# Shaping a nanobody against a SAM-dependent methyltransferase

Our target is a SAM-dependent methyltransferase from Pseudomonadota, or possibly one domain of it. The site lies mostly on strands, where hydrophobic side chains sit alongside charged ones.

Here is the target: METARAEAARRGLGNLDVRRGSAETLPCPDAAFDLVVTRHSAHHWHDVATGLREARRVLKPGGLAVIMDVVTPGSALLDTWLQSLELLRDPSHVRNYSVEEWRKMLAVAGFGPVTTSRFRLRLEFSSWIRRMNTPEVHVQAIRSLQGRAGAEIVRHFEMEADGSFTLDTMLMAAEG

And here is our starting nanobody: EVQLVESGGGLVQAGGSLRLSCVASGIGYPLQFMAWYRQPPGNERDWVATIVLTYTFYADSVKGRFTVSRDNAKNTLYLQMNSLEPEDTATYYCWDIAHYIWGQGTLVTVSS

In silico complex, binder last:
Amino acid sequence: METARAEAARRGLGNLDVRRGSAETLPCPDAAFDLVVTRHSAHHWHDVATGLREARRVLKPGGLAVIMDVVTPGSALLDTWLQSLELLRDPSHVRNYSVEEWRKMLAVAGFGPVTTSRFRLRLEFSSWIRRMNTPEVHVQAIRSLQGRAGAEIVRHFEMEADGSFTLDTMLMAAEG
Amino acid sequence: EVQLVESGGGLVQAGGSLRLSCVASGIGYPLQFMAWYRQPPGNERDWVATIVLTYTFYADSVKGRFTVSRDNAKNTLYLQMNSLEPEDTATYYCWDIAHYIWGQGTLVTVSS
Repeated sequence: METARAEAARRGLGNLDVRRGSAETLPCPDAAFDLVVTRHSAHHWHDVATGLREARRVLKPGGLAVIMDVVTPGSALLDTWLQSLELLRDPSHVRNYSVEEWRKMLAVAGFGPVTTSRFRLRLEFSSWIRRMNTPEVHVQAIRSLQGRAGAEIVRHFEMEADGSFTLDTMLMAAEG
Repeated sequence: EVQLVESGGGLVQAGGSLRLSCVASGIGYPLQFMAWYRQPPGNERDWVATIVLTYTFYADSVKGRFTVSRDNAKNTLYLQMNSLEPEDTATYYCWDIAHYIWGQGTLVTVSS
């Protein structure tokens, strides 16, 4: 069983609370928050549309939803590569979406204007593996794939000899 | 290794002002999503203010008195605290929400 995660924050209650819960069924009333945050967890959501509708539901009118996540590059090759490594590292992985896919999903969920920032994030291999307690057989599979990576993959992900690499992340702020 | 270091705390008389700074070192990215928290003596950490992109959010207890701002050229987050009250006494922490990094804290004491 995989648990999707979302974080919600409150304004007007005297505190900003960071809460963890399933994105598809947030344990929060309608229009309760000024700010809803999901950080590096949306790629685990089984039903993104429902998760975004829940984020919209708990958000006050005029509130802000902030999504931070790993994003897939535009090419099918780079996308397939990224998803493969993420799944081997963490079996609860579902999907890294592109920035354009996120914009579309947010619009369908009823959010207004979206501001997007993109970043490159270097991941140190040993700590990246340790953080998810990745099984050794999966670590060996990741290393095997990295050893066979073509030039385009090596270049985009800035792959290093020890397996460390750099991927794409984004921060999106969507008005409710 | 990214590190956040707060400064600017100290002893101040009620009604006074302080400006706290939080400097990020070892950082290769802009400070996009940051917060200030405070921990009064013997209590849990309370949220004070958040800045994300161009948006700011404040706890009701500080609204109108505190202002959060950021200078990405200097990798620095600021908290301007005006009209300080004894209940503002706390250790103040900055938090990089995007990367889950906390600073070490800076003590603010407001005397009556």

Every structure and binding outcome we discuss is computed, with nothing measured at the bench. Numbering runs sequentially along each chain, without an antibody scheme.

At the start, the binder's CDR1 rests F33 against target V37, V66, M68 and L171. CDR2 covers target L64 and nearby residues, while the CDR3 backbone hydrogen-bonds to target R39.

## Trial 1: P30D and Y55V

Following P30D and Y55V, the binder is predicted to bind far less tightly. In CDR1, P30 lay against target F119; in CDR2, Y55 touched target L64 and hydrogen-bonded to E175. The variant has no reliable placement, so we cannot apportion blame, and we keep the start.

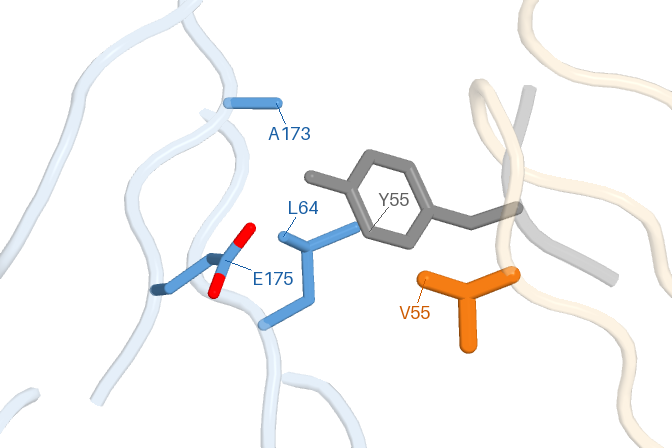
Y55V near target L64, A173 and E175, with the old side chain gray, the new one orange and target residues blue. In every panel, a dashed line is a polar contact in that particular model; the text follows the consensus of the predictions, so the two can differ.

## Trial 2: Y55H and Y58F

The model suggests that Y55H with Y58F leaves affinity about where it was. The binder shifts, and histidine keeps target L64 but loses the bond to E175. Position 58 makes no lasting contact either way. Perhaps a ring at 55 matters more than that bond. We stay with the start.

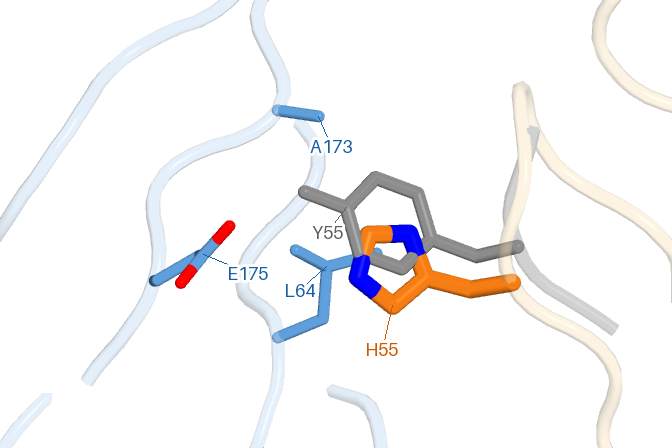
Y55H beside target L64, A173 and E175.

## Trial 3: T50M and Y55V

When T50M and Y55V are applied, predicted binding weakens sharply. T50, in CDR2, only grazed target L35, and valine again removes the ring from target L64. With no dependable pose, either mutation could be responsible; neither stays.

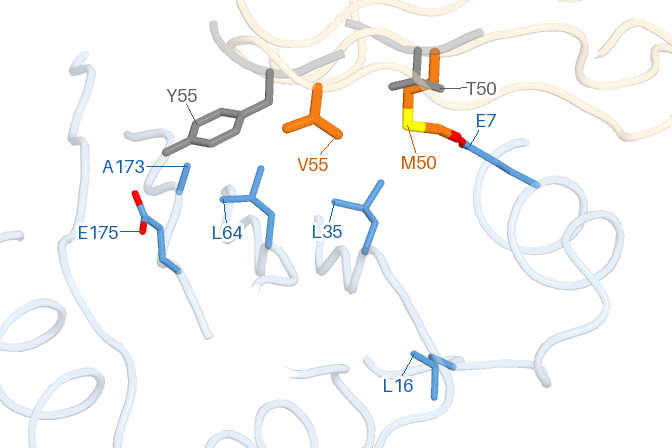
T50M and Y55V with target L35, L64 and E175.

## Trial 4: Q32M, V52I, Y55S and W95L

Carrying Q32M, V52I, Y55S and W95L, the binder is greatly impaired in modelled binding. Q32 had met target F119, V52 had met target V66 and L171, and W95 had no steady partner. Losing the ring at 55 is again a suspect, but the pose is too uncertain to tell. We drop the set.

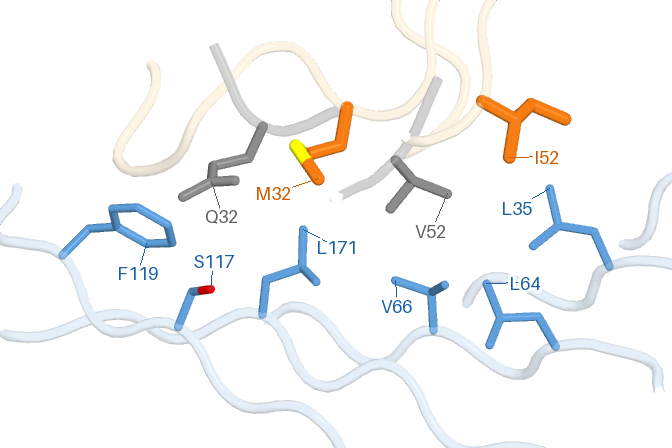
Q32M and V52I near target V66, F119 and L171.

## Trial 5: P30R, F33E, F57V and Y58R

We evaluate P30R, F33E, F57V and Y58R, which together hurt predicted binding badly. No trustworthy pose emerges. Glutamate at 33 would put charge on a hydrophobic patch, and valine at 57 removes a ring from target D34, L35 and L64. Both are plausible costs, and the start stands.

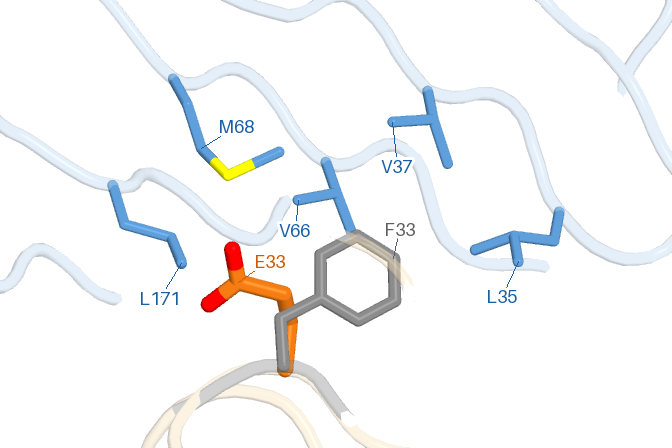
F33E among target V37, V66, M68 and L171.

## Trial 6: Q32L, Y55T, A98I and Y100D

Following Q32L, Y55T, A98I and Y100D, we expect much looser binding. The original residues reached target F119, L64, E175 and R39, so all three loops are disturbed at once. The variant cannot be placed with confidence, and we discard it without convicting any single mutation.

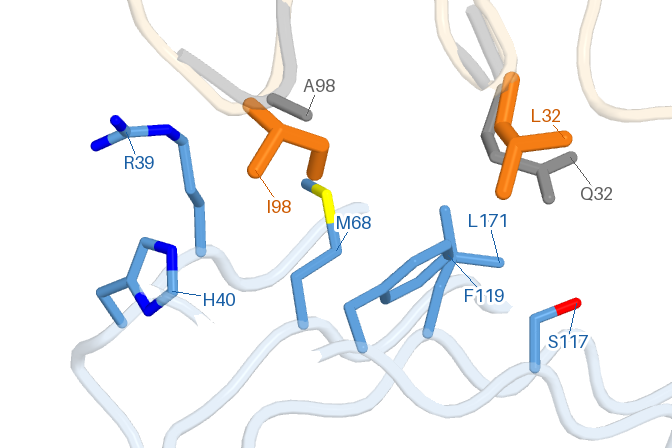
A98I and Q32L laid onto the earlier design's pose, near target R39, M68, F119 and L171.

## Trial 7: T54R and A98I

The model suggests that T54R with A98I raises affinity. In CDR2, the previously idle position 54 gains a salt bridge to target E175. In CDR3, I98 keeps the backbone bond to target R39 and reaches F119 and L171, as alanine did not. The pose adjusts, bringing binder I97 onto target M68 and taking binder L53 off target L171. Charge pairing and added hydrophobic bulk may both help. This becomes the best design so far.

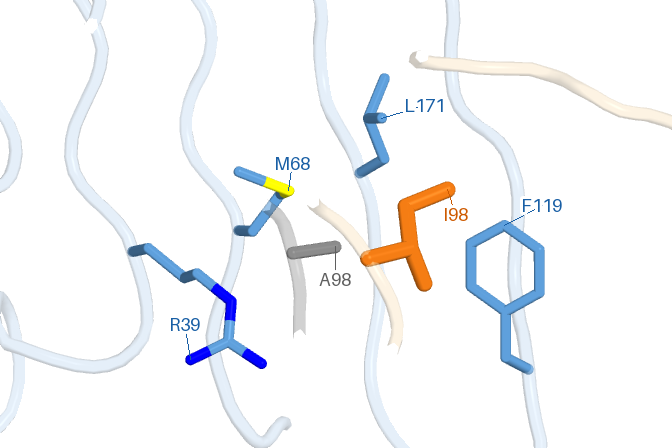
A98I with target R39, M68, F119 and L171.

## Trial 8: V52I, R54K, Y55V and I98F

When V52I, R54K, Y55V and I98F are applied, the computed grip weakens greatly. Both binder partners of target E175 change, as do side chains meeting target V66 and F119, and no convincing pose remains. Every variant without a ring at 55 has fared this way, though always alongside other mutations. We keep none of these.

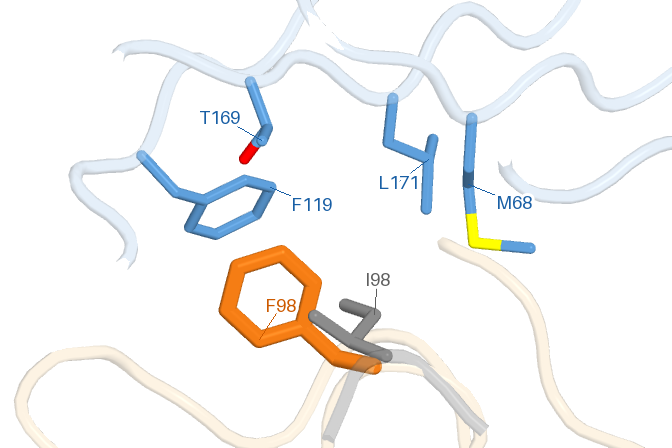
I98F laid onto the earlier design's pose, near target M68, F119 and L171.

## Trial 9: L53I and I97L

Carrying L53I and I97L, the binder is essentially unchanged in predicted binding. Position 53 keeps target T115 and regains L171, while position 97 keeps its backbone bond to target R39 but loses M68. These isomer swaps seem to trade one contact for another, and we leave them behind.

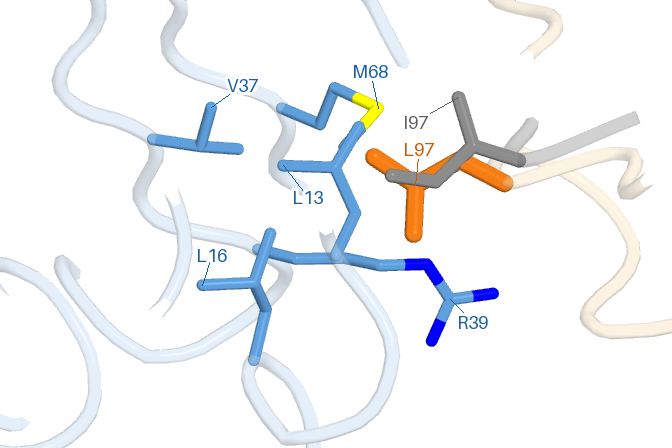
I97L near target V37, R39 and M68.

## Trial 10: W95M and I98F

We evaluate W95M and I98F, which neither clearly help nor hurt modelled binding. Position 95 still has no stable contact. F98 adds target M68, but the binder moves, so its I97 loses M68 and its Q32 loses a hydrogen bond to target S117. Gains and losses may cancel; the pair is not retained.

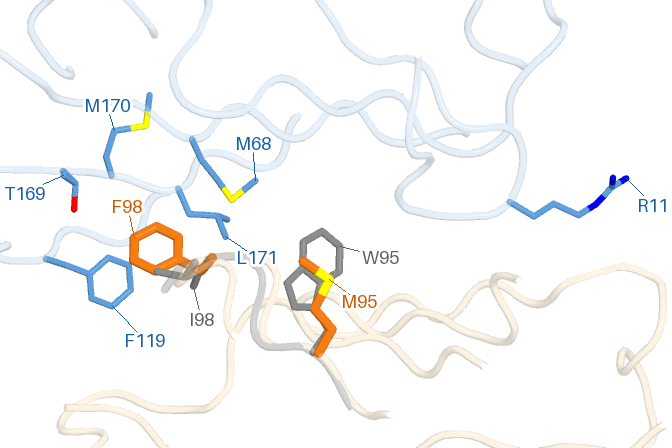
I98F and W95M with target R11, M68, F119 and L171.

## Trial 11: L53F and I97E

Following L53F and I97E, the binder is predicted to bind more tightly. Where leucine met only target T115, phenylalanine spreads across T115, T116, S117, L171, M172 and A173. E97 keeps the backbone bond to target R39 but gives up M68. As the pose shifts, Q32 loses target S117 and I98 loses target L171. The broad ring plausibly outweighs these losses, although it is not tested alone. Both mutations go forward.

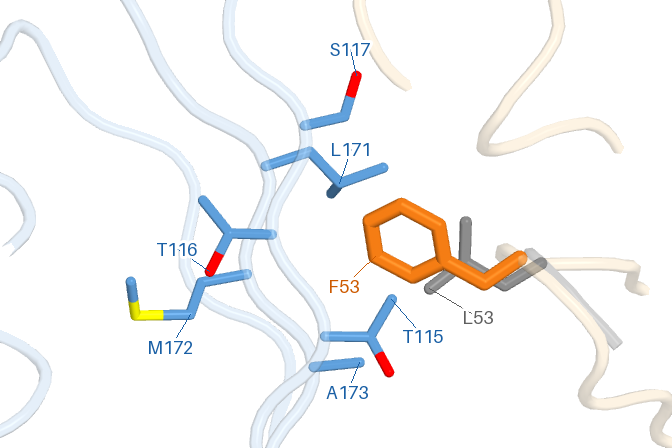
L53F against target T115, T116, S117, L171, M172 and A173.

## Trial 12: A59I and E97Q

The model suggests that A59I with E97Q leaves affinity roughly level. I59, in CDR2, merely brushes target G12, and Q97 preserves the backbone bond to target R39. Charge at 97 therefore seems dispensable here. The best design so far stays as it is.

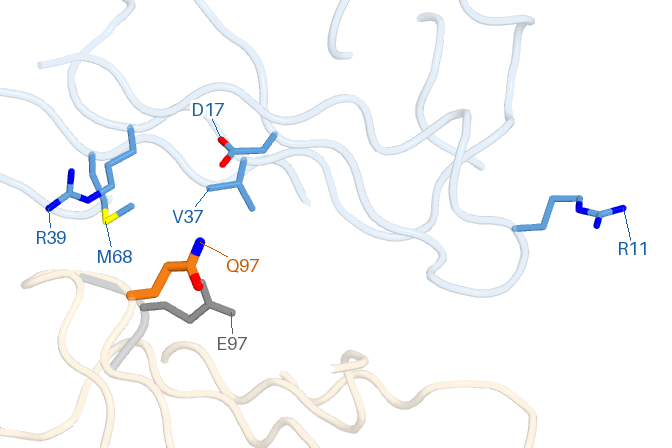
E97Q near target V37, R39 and M68.

## Trial 13: G28N, Q32L, H99R and Y100E

When G28N, Q32L, H99R and Y100E are applied, binding is expected to strengthen. Q32 touched target L171; the more hydrophobic leucine also covers F119. E100 still lies against target R39, as tyrosine did, and adds a salt bridge. N28 only skims target R120, and position 99 has no regular partner, so 32 and 100 are the likelier contributors. We carry all four forward.

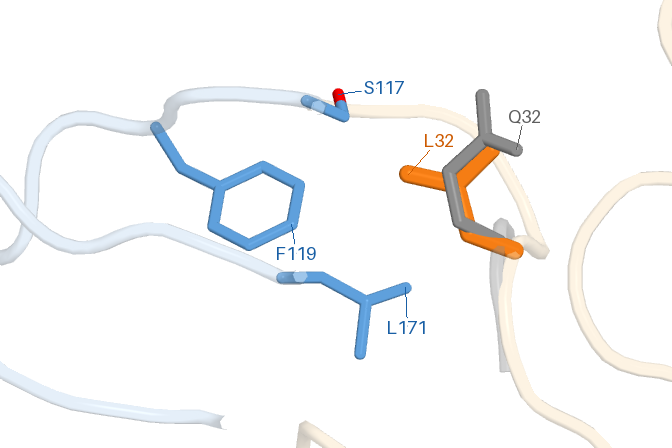
Q32L beside target S117, F119 and L171.

## Trial 14: F33I and E97D

Carrying F33I and E97D, the binder is impaired in predicted binding relative to the best design so far. I33 no longer reaches target M68. D97 keeps both the backbone bond and the salt bridge that E97 now makes with target R39, while escaping the like charge of target E7. Elsewhere, binder I98 trades target F119 for R39, and CDR1 picks up contacts. The lost ring is the likelier cost, and we keep neither mutation.

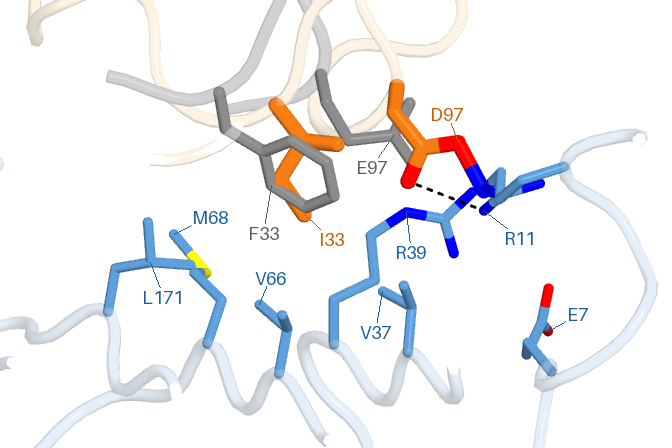
F33I and E97D with target E7, V37, R39, V66, M68 and L171.

## Trial 15: T50K and F53L

We evaluate T50K and F53L, which hurt computed binding severely. Position 50 has no lasting contact before or after, while the broad footprint at 53 shrinks to target L171. The binder shifts: V52 leaves target V66, and R54 and Y55 lose their hydrogen bonds to target T115 and E175. The ring may brace CDR2, though lysine could also disturb it. We drop both.

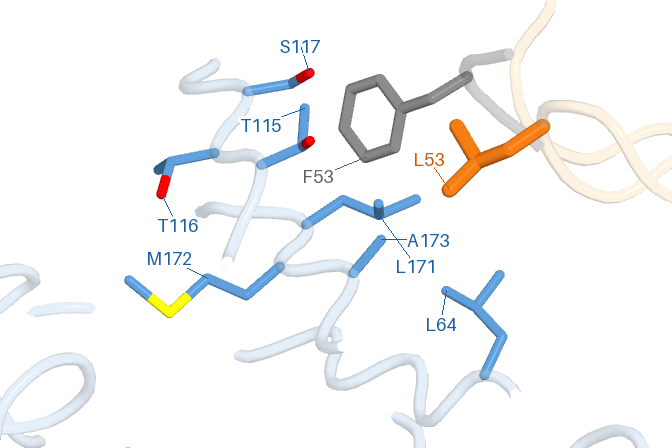
F53L near target T115, S117, L171 and A173.

## Trial 16: L32P, F33I, F53L and E97P

Following L32P, F33I, F53L and E97P, we expect looser binding. In a shifted pose, P32 keeps its partners, but I33 loses target V37 and V66, and L53 holds only target T115. P97 meets target L13 and M68 but forfeits the backbone bond and salt bridge to R39; proline has neither an amide hydrogen nor a charge. Any of these losses could matter, and we set the variant aside.

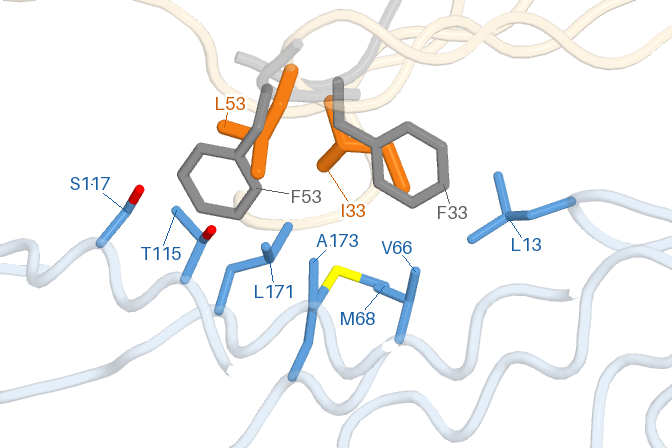
F53L and F33I with target V66, M68, T115 and L171.

## Trial 17: T50N and F57L

The model suggests that T50N with F57L leaves affinity far lower. Position 50 remains without a steady partner, while 57 abandons target D34, L35 and L64 for L16. The binder slides into new contacts, separating its L32, F33 and F53 from target F119, V66 and T115, respectively. F57 may hold the orientation, though we cannot exclude an effect of T50N. Neither is kept.

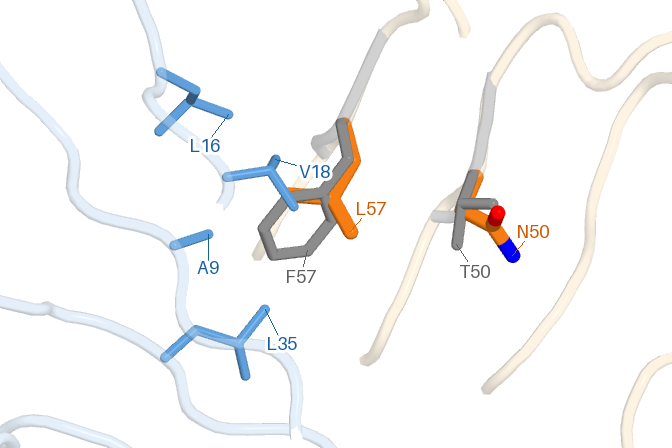
F57L and T50N near target L16 and L35, with the old binder laid onto the new pose.

## What this target wants

Our best design combines G28N, Q32L, L53F, T54R, I97E, A98I, H99R and Y100E. It is predicted to bind far better than the start, with a confidently modelled interface.

Here is its sequence: EVQLVESGGGLVQAGGSLRLSCVASGINYPLLFMAWYRQPPGNERDWVATIVFRYTFYADSVKGRFTVSRDNAKNTLYLQMNSLEPEDTATYYCWDEIREIWGQGTLVTVSS

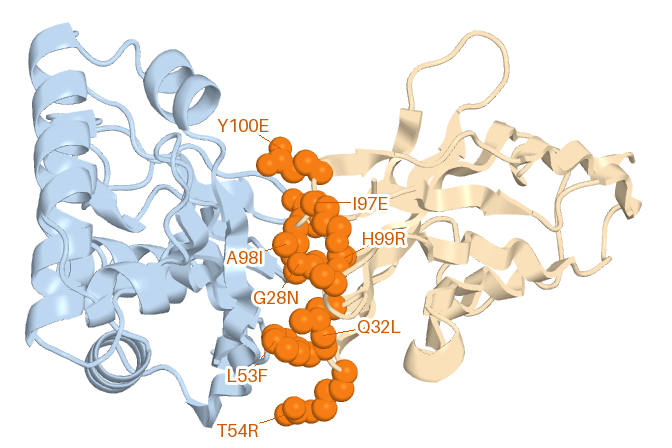
The whole final complex, with the target pale blue, the binder pale orange and side chains that differ from the start as orange spheres.

The predictions favor aromatic rings across the target's strands: binder F33 on the patch around M68, F53 across T115 and L171, and Y55 and F57 around L64. They also favor hydrophobic L32 and I98 beside target F119. Around this core they favor complementary charges, binder R54 for target E175 and binder E100 for target R39, plus a backbone bond from position 97, where several side chains are tolerated.

They disfavor replacing those rings with smaller, non-aromatic side chains, and probably placing charge at 33 or replacing T50. Because the mutations always came in groups, each of these preferences remains an inference.